# Replacements in a minibinder against a bacterial DUF5615 protein

The target is a bacterial protein containing a DUF5615 domain, and the sequence used here may represent only one domain of it. The binding site consists mostly of loops, bordered by parts of helices and strands.

Target sequence: MKIKLDENLPVSLAVALRQLGHDTDTVADENLCGCPDDAVWQGAQGEGRFLVTQDLDFSDARRFTPGTHAGILLLRLKEPGMTALEGHVLRLFRNEPVETWSGRLVIATDLKLRLR

The starting design is a helical minibinder of 79 residues: MDYSELTERELLAYVRNNRLSRSELLAIAAEIKRQSGELQRDFRREKRRNGGASEEAFAAFMIRNYAYIEAYDIVEDQL

Modelled complex:
């Protein structure tokens, strides 16, 4: 799977996802002029990459119609710390059919997944 | 009430301790998303300015981020 990690996620997560065989990019901030976080979104779409983010701006499924984008994993986890976040994300990528998430908004909380 | 004057901790306490109408839930959900987005952008700018983030800075960012997420979950569950 081709993945774009939000810059505010740990770099070690990119390394771990690459070790699982995913083509993962974490370097995509082309918007230095103070524009909104459209650069993260547009970078992911321009490369056909599945976006992984914690930004609640991606919570509105009506703005992200299925089949019009490469897919989004919105992390709504409440665990503090880098290790717990990484462990949770890696468990998702090992145990879930992540290739079926293409073009979908996937919301991961501590207890469940919702596909929108 | 002007929710933009509340911190992430105050927003979380407010949604935990009050029964809100649908219009209030929609307004506070929008404000939580707005403040959470600013937190994301601010942290990104600081990382660029500093060439990265310390473990302490990342932990501080995550604590605030988690408060917004929890408040948003409480609000969304009522909508």
């Amino acid at each position: 799977m081709k993945i774009k990690l939000d810059e505010n996620l740990p770099v070690s997560l990119a390394v771990a996802l690459r070790q699982l065989g995913h083509d993962t990019d974490t370097v995509a901030d082309e918007n230095l002029c103070g524009c909104p976080d459209d650069a993260v979104w547009q970078g992911a779409q321009g490369e056909g990459r599945f976006l992984v983010t914690q930004d609640l701006d991606f919570s509105d499924a009506r703005r992200f119609t299925p089949g019009t984008h490469a897919g989004i994993l919105l992390l709504r986890l409440k665990e503090p710390g880098m290790t717990a976040l990484e462990g949770h994300v890696l468990r998702l990528f090992r145990n879930e059919p992540v290739e079926t998430w293409s073009g979908r908004l996937v919301i991961a909380t501590d207890l469940k997944l919702r596909l929108r | 009430m002007d929710y933009s004057e509340l911190t992430e901790r105050e927003l979380l306490a407010y949604v935990r301790n009050n029964r809100l109408s649908r219009s209030e839930l929609l307004a506070i959900a929008a404000e939580i998303k707005r403040q959470s987005g600013e937190l994301q952008r601010d942290f990104r700018r600081e990382k660029r300015r500093n060439g990265g983030a310390s473990e302490e800075a990342f932990a501080a960012f995550m604590i605030r981020n988690y408060a917004y997420i929890e408040a948003y979950d409480i609000v969304e569950d009522q909508l």

All structures and outcomes described here are computed from models of the complex and its interface, and none is measured. Each round makes one or more replacements in the current lead, initially the starting design, and is compared with that lead.

## Round 1: Arg44Trp + Tyr66Arg

Checked in silico, Arg44Trp + Tyr66Arg looks like a downgrade in predicted binding. Arg44, on the binder's second helix, forms salt bridges with target Asp6 and Glu7, whereas uncharged tryptophan only rests against Glu7. Tyr66, on the third helix, lies along target Leu77, Lys78 and Glu79 and hydrogen-bonds to the Glu79 backbone, while arginine there touches only Lys78. Either loss could account for the result, and the pair is dropped.

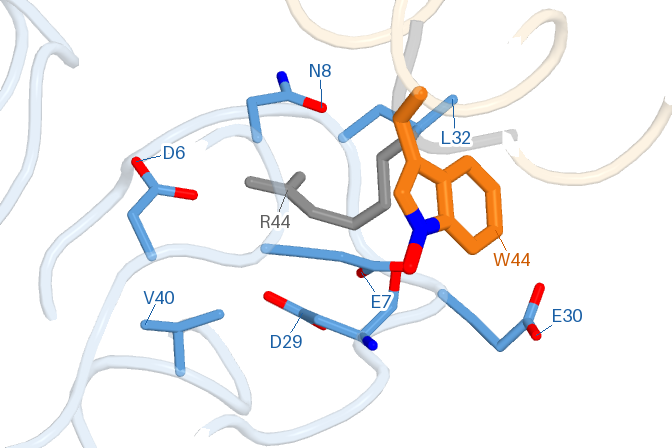
Arg44Trp near target Asp6, Glu7 and Asp29, with the old side chain in gray, the new one in orange and target residues in blue. Only one of the repeated predictions is pictured each time, with dashes for its possible hydrogen bonds; the text counts only contacts that most of the models share.

## Round 2: Phe58Asn

With Phe58Asn in place, the binder is predicted to bind as before. Phe58, on the third helix, covers target Pro10 and Met82, and the smaller, polar asparagine reaches only Met82. Binder Met62 picks up contacts with target Gly81 and Met82, which may offset the lost nonpolar surface. The current lead keeps Phe58.

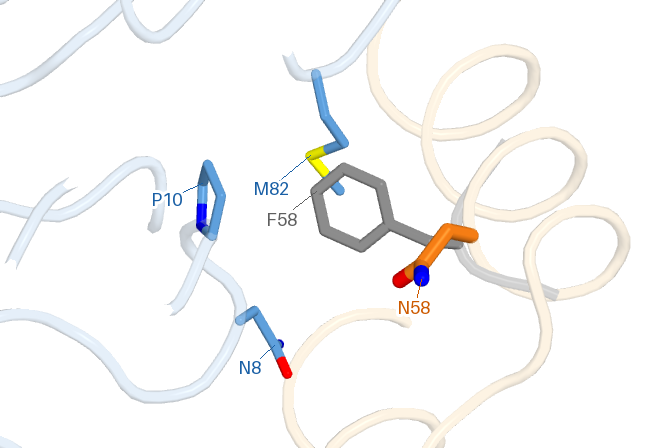
Phe58Asn beside target Asn8, Pro10 and Met82.

## Round 3: Gln40His

The binder is changed by Gln40His, with no net effect on predicted binding. Gln40, on the second helix, makes both backbone and side-chain hydrogen bonds with target Asn8. Histidine retains the backbone bond and lays its ring against target Gln54 and Asp55. This appears to be an even exchange of hydrogen bonding for packing, and the current lead stands.

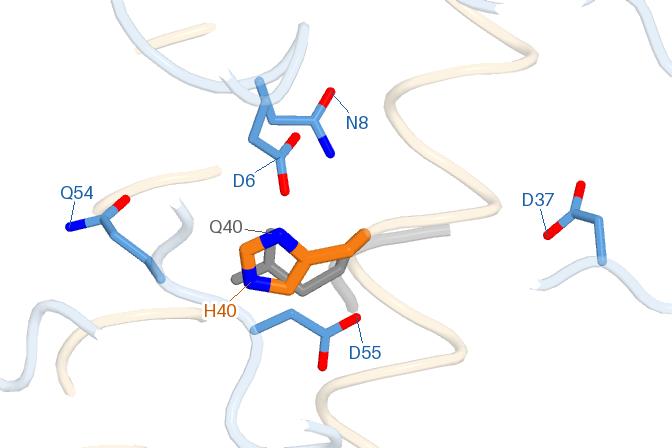
Gln40His among target Asn8, Gln54 and Asp55.

## Round 4: Tyr66Arg + Glu76Tyr

With Tyr66Arg + Glu76Tyr, the modelled binder holds the target about as firmly. Arg66 gives up the tyrosine's hydrogen bond to the target Glu79 backbone and brings a positive charge close to target Lys78. Near the end of the third helix, binder Glu76 loses its salt bridges with target Arg76 and Arg114, and the tyrosine settles against target Arg62.

Those changes look unfavorable, but the binder also shifts, and its Lys33 pairs with target Asp57, perhaps in compensation. Neither replacement is kept. The tolerance of Arg66 here hints that Trp44 is the liability in round 1, although neither is tested alone.

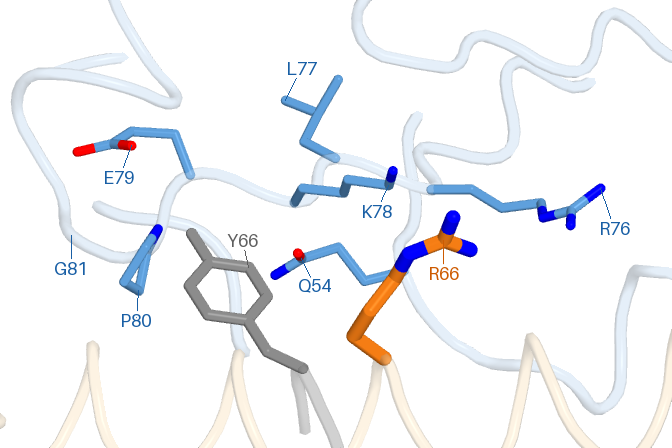
Tyr66Arg alongside target Leu77, Lys78 and Glu79.

## Round 5: Gln40Lys

Checked in silico, Gln40Lys looks like a large downgrade in predicted binding. The glutamine hydrogen-bonds to target Asn8, but the lysine variant yields no reliable bound arrangement, so its contacts cannot be described. Since histidine is tolerated, the position may suit a neutral polar group better than a long, charged one, despite the target's nearby aspartates. The lysine is discarded.

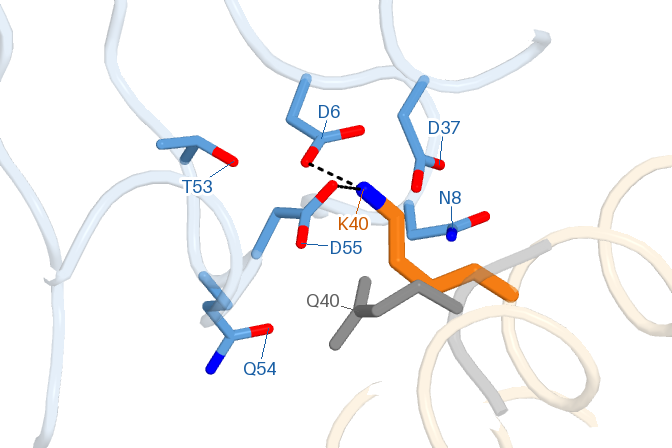
Gln40Lys with target Asp6, Asn8, Gln54 and Asp55.

## Round 6: Asn65His + Asp73Tyr

Carrying Asn65His + Asp73Tyr, the binder is expected to bind less readily. Both positions lie on the third helix. Asn65 hydrogen-bonds to target Gln54, and histidine lies against that residue and bonds to its backbone. Asp73 forms a salt bridge with target Arg76, which tyrosine trades for packing on target Leu56 and Arg76. The lost charge pair is a plausible cause, but hydrogen bonds from binder Gln40 and Tyr66 also disappear. The current lead is unchanged.

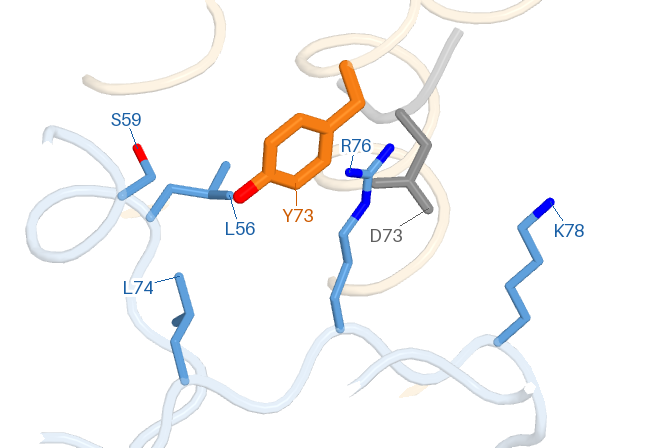
Asp73Tyr near target Leu56 and Arg76.

## Round 7: Ser36Ala + Gln40His

The binder is changed by Ser36Ala + Gln40His, and what follows is an enhancement of predicted binding. Ser36, on the second helix, only grazes target Leu56, whereas alanine packs against it. A methyl group suits a leucine neighbor, and alanine also favors helix formation. His40 preserves the glutamine's hydrogen bonding to target Asn8 while adding contact with target Gln54 and Asp55. Binder Lys47 gains a hydrogen bond to Asn8 as well.

Because Gln40His alone makes little difference, the gain probably comes from the alanine or from the two acting together. This variant becomes the current lead.

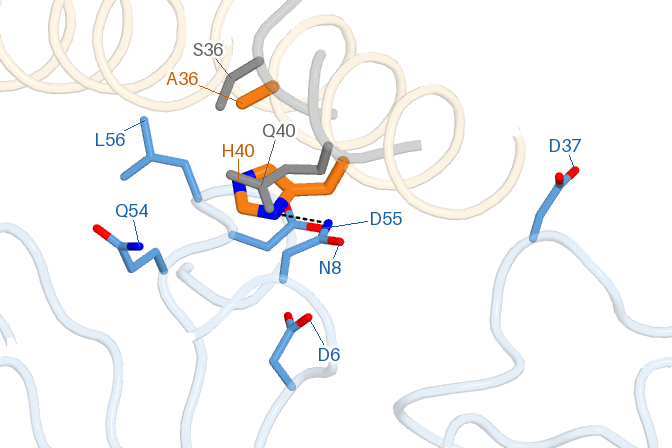
Ser36Ala and Gln40His facing target Asn8, Gln54, Asp55 and Leu56.

## Round 8: Ala36Leu + Glu70Leu

With Ala36Leu + Glu70Leu, the binder is predicted to hold the target far less firmly. Leu36 meets target Leu56, as the alanine does. On the third helix, Glu70 just brushes target Lys78, and leucine there finds no lasting partner. Binder Arg41 loses its contact with target Asp37 and its salt bridge with Asp57, suggesting that the second helix sits less well. The pair is not retained.

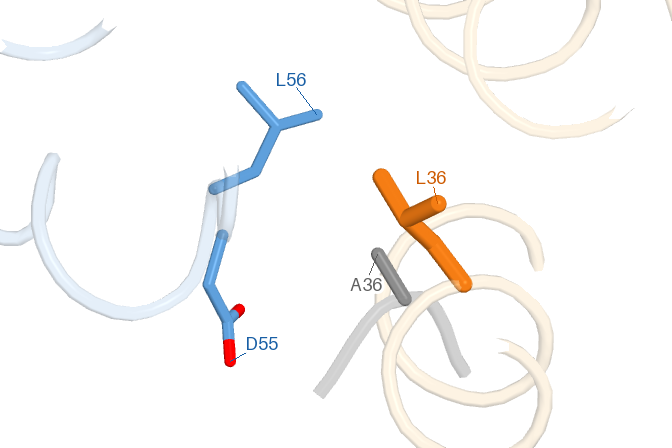
Ala36Leu next to target Asp55 and Leu56.

## Round 9: Ala36Leu

Checked in silico, Ala36Leu alone looks like a large downgrade in predicted binding, enough to account for the preceding result. Leucine still touches target Leu56, but binder Ile69 no longer does, and the salt bridge from binder Arg41 to target Asp57 again breaks. The likely explanation is crowding: the space beside Leu56 admits a methyl group, while a larger branched side chain displaces neighboring contacts. Ala36 stays.

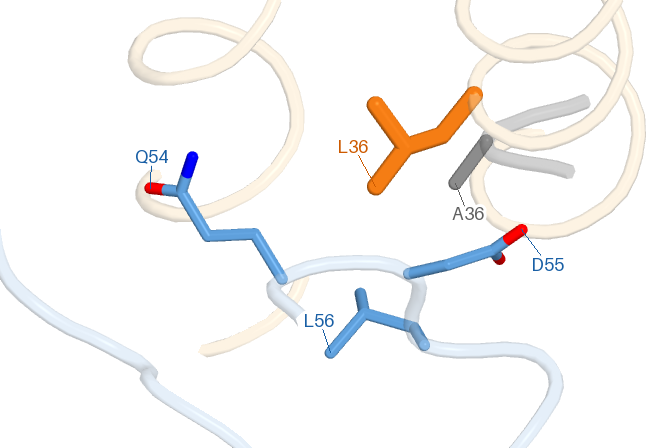
Ala36Leu with target Gln54, Asp55 and Leu56.

## Round 10: Glu55Lys + Phe61Tyr

Given Glu55Lys + Phe61Tyr, the modelled binder binds less readily. Glu55, early in the third helix, has only glancing contact with target Met82, and lysine makes no steady contact. Tyr61 keeps the phenylalanine's packing on target Asn8 and adds a hydrogen bond to it. However, binder His40 loses a hydrogen bond to that same asparagine, and binder Ala36 leaves target Leu56. The hydroxyl may compete with the histidine, although the charge reversal could also contribute. Both replacements are set aside.

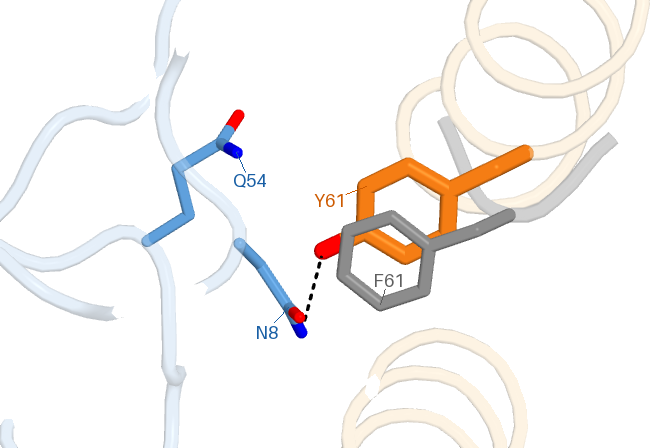
Phe61Tyr beside target Asn8 and Gln54.

## Round 11: Glu46Leu + Ile69Asp

The binder is changed by Glu46Leu + Ile69Asp, and a severe impairment of predicted binding follows. Position 46, on the second helix, has no persistent target contact as either residue. Ile69, on the third helix, packs against target Leu56 and Arg76. Aspartate gains a salt bridge and a backbone hydrogen bond with Arg76 but abandons Leu56, as does binder Ala36. Uncovering the leucine and partly burying a charge may cost more than the new bonds return, though an indirect effect of Leu46 cannot be excluded. The current lead remains.

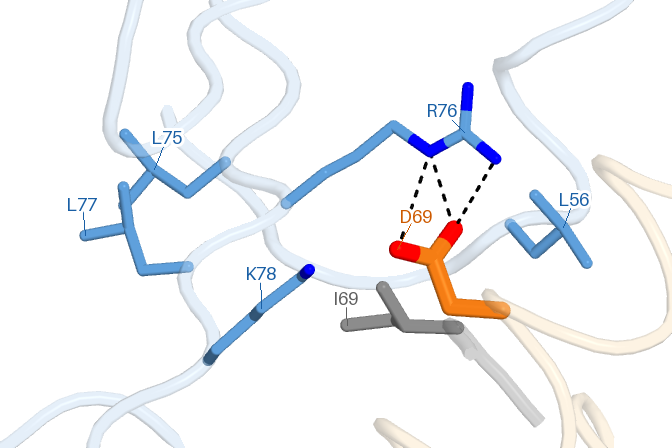
Ile69Asp near target Leu56, Leu75 and Arg76.

## Round 12: Phe61Gln

With Phe61Gln, the binder is expected to hold the target much less firmly. The phenylalanine ring lies against target Asn8, whereas glutamine scarcely reaches it, and binder Lys47 loses its hydrogen bond to Asn8. Although the partner is polar, a broad, rigid ring appears to serve here better than a flexible amide. Phe61 is retained.

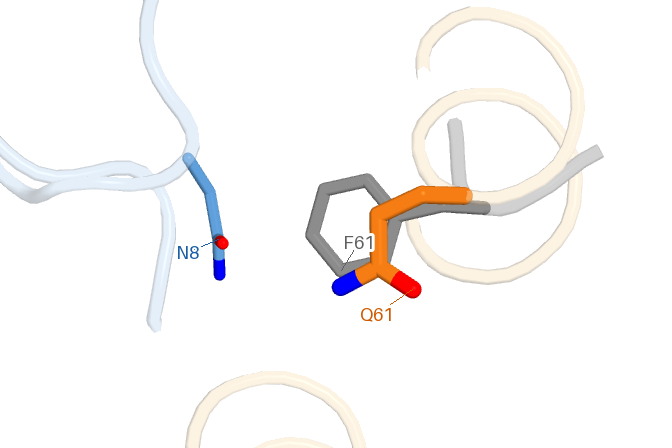
Phe61Gln opposite target Asn8.

## Round 13: Asn65Gln

Checked in silico, Asn65Gln looks like a downgrade in predicted binding. In the current lead Asn65 makes only slight contact with target Gln54, and the longer glutamine both packs against it and hydrogen-bonds to it. The contacts do not explain the decline, and Asn65 stays.

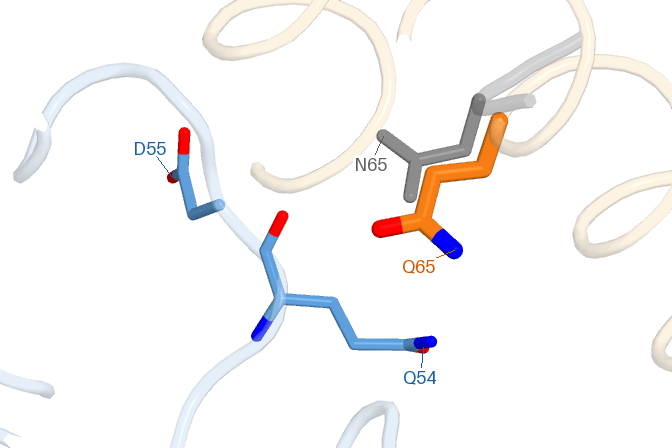
Asn65Gln beside target Gln54 and Asp55.

## Round 14: Phe43Ile + Phe61Val

Bearing Phe43Ile + Phe61Val, the binder is predicted to bind less readily. The two phenylalanines contact target Asn8 from the second and third helices, respectively. Ile43 maintains its contact, but Val61 falls short, and the hydrogen bond from binder Lys47 to Asn8 is lost. This agrees with a need for a ring at position 61, although the two effects are not separated. The pair is dropped.

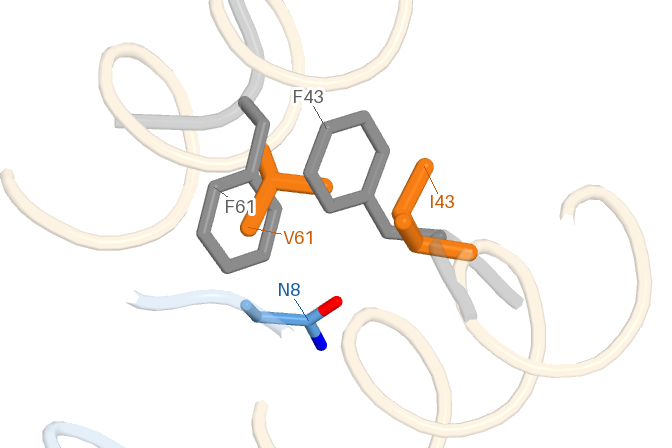
Phe43Ile and Phe61Val around target Asn8.

## Round 15: Ile69Gln

The binder is changed by Ile69Gln, resulting in an enhancement of predicted binding. Glutamine keeps the isoleucine's packing on target Leu56 and Arg76 and adds hydrogen bonds to the backbone of target Gln54 and Leu75. Unlike aspartate, it is neutral, longer and able to donate hydrogen bonds, which probably lets it satisfy the backbone while still covering the leucine.

The binder also shifts. Its Phe58 gains contact with target Gly81 and Leu85, while its Arg41 and Arg44 give up salt bridges with target Asp57 and Asp6, respectively. This variant becomes the current lead.

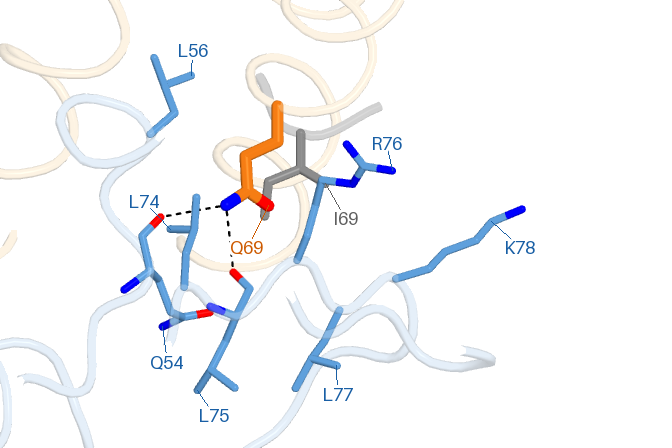
Ile69Gln among target Gln54, Leu56, Leu75 and Arg76.

## Round 16: Lys33Glu

With Lys33Glu, the modelled binder holds the target far less firmly. Lys33, on the second helix, lies against target Leu56 and forms a salt bridge with target Asp57. Glutamate still touches Leu56, but forfeits the salt bridge and places a negative charge near target Asp60. The binder moves, and its Phe58 loses target Gly81 and Leu85. Exchanging attraction for repulsion is the probable cause, and Lys33 is kept.

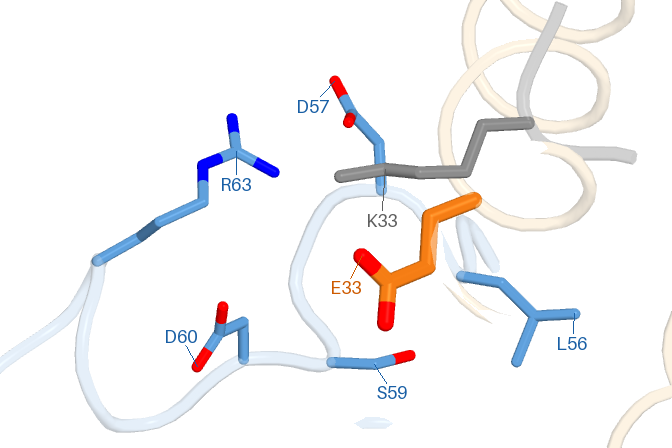
Lys33Glu near target Leu56, Asp57 and Asp60.

## Round 17: Arg9Ala

Checked in silico, Arg9Ala looks neutral for predicted binding. Position 9 lies on the binder's first helix, where neither side chain engages the target. Binder Arg48 gains contact with target Cys33, with no evident benefit. The replacement is not carried forward.

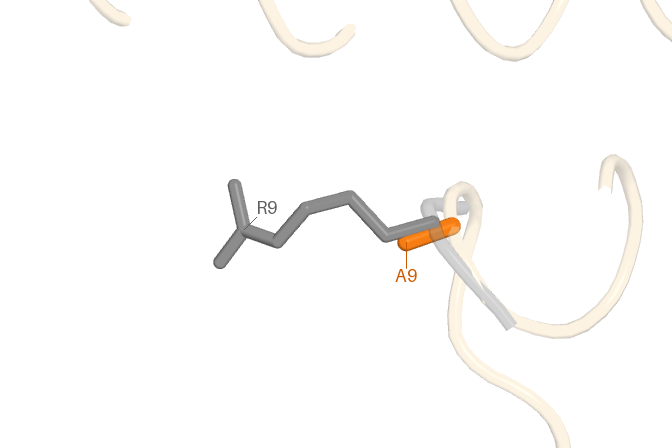
Arg9Ala, with no target residue close enough to be drawn.

## Round 18: Glu5Arg

With Glu5Arg in place, the binder is expected to bind as before. The position is in a loop near the binder's amino terminus, and neither residue makes steady contact with the target, which probably explains why reversing the charge matters so little. The current lead stands.

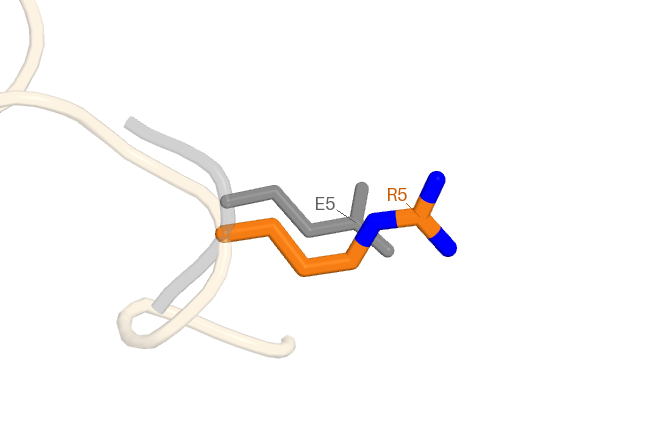
Glu5Arg, with no target residue within the close-up.

## Final design: Ser36Ala + Gln40His + Ile69Gln

The best design is that of round 15. Its predicted binding is far better than that of the starting design, and its interface is modelled with confidence.

Final sequence: MDYSELTERELLAYVRNNRLSRSELLAIAAEIKRQAGELHRDFRREKRRNGGASEEAFAAFMIRNYAYQEAYDIVEDQL

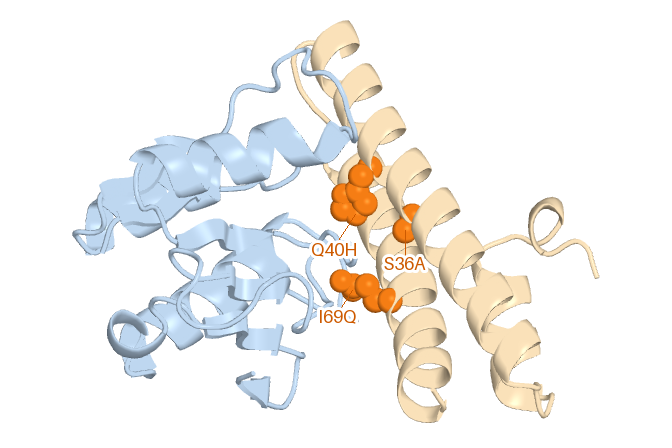
The final complex, with the target in pale blue, the binder in pale orange and the side chains of Ser36Ala, Gln40His and Ile69Gln as orange spheres.

## What the predictions favor

The binder's second and third helices carry the interface. Around target Leu56, the predictions favor a small nonpolar residue at binder position 36 and glutamine at 69, where one side chain both packs and hydrogen-bonds to the target backbone. Around target Asn8, they favor histidine or glutamine at 40 and phenylalanine at 61. Asparagine is preferred to glutamine at 65. Binder Phe58 and Tyr66 cover the target's surface from Arg76 to Leu85, but each can be replaced without net loss in at least one earlier variant.

A positive charge is favored at binder position 33, opposite target Asp57. Evidence for keeping binder Arg44 near target Glu7, and binder Asp73 near target Arg76, is weaker because it comes from paired replacements. The clearest things to avoid are bulk at 36, lysine at 40, a negative charge at 33 and loss of the ring at 61, with aspartate at 69 also suspect. An added hydrogen bond or salt bridge does not by itself improve predicted binding, and the successful replacements supply new contacts while preserving the packing around target Asn8 and Leu56.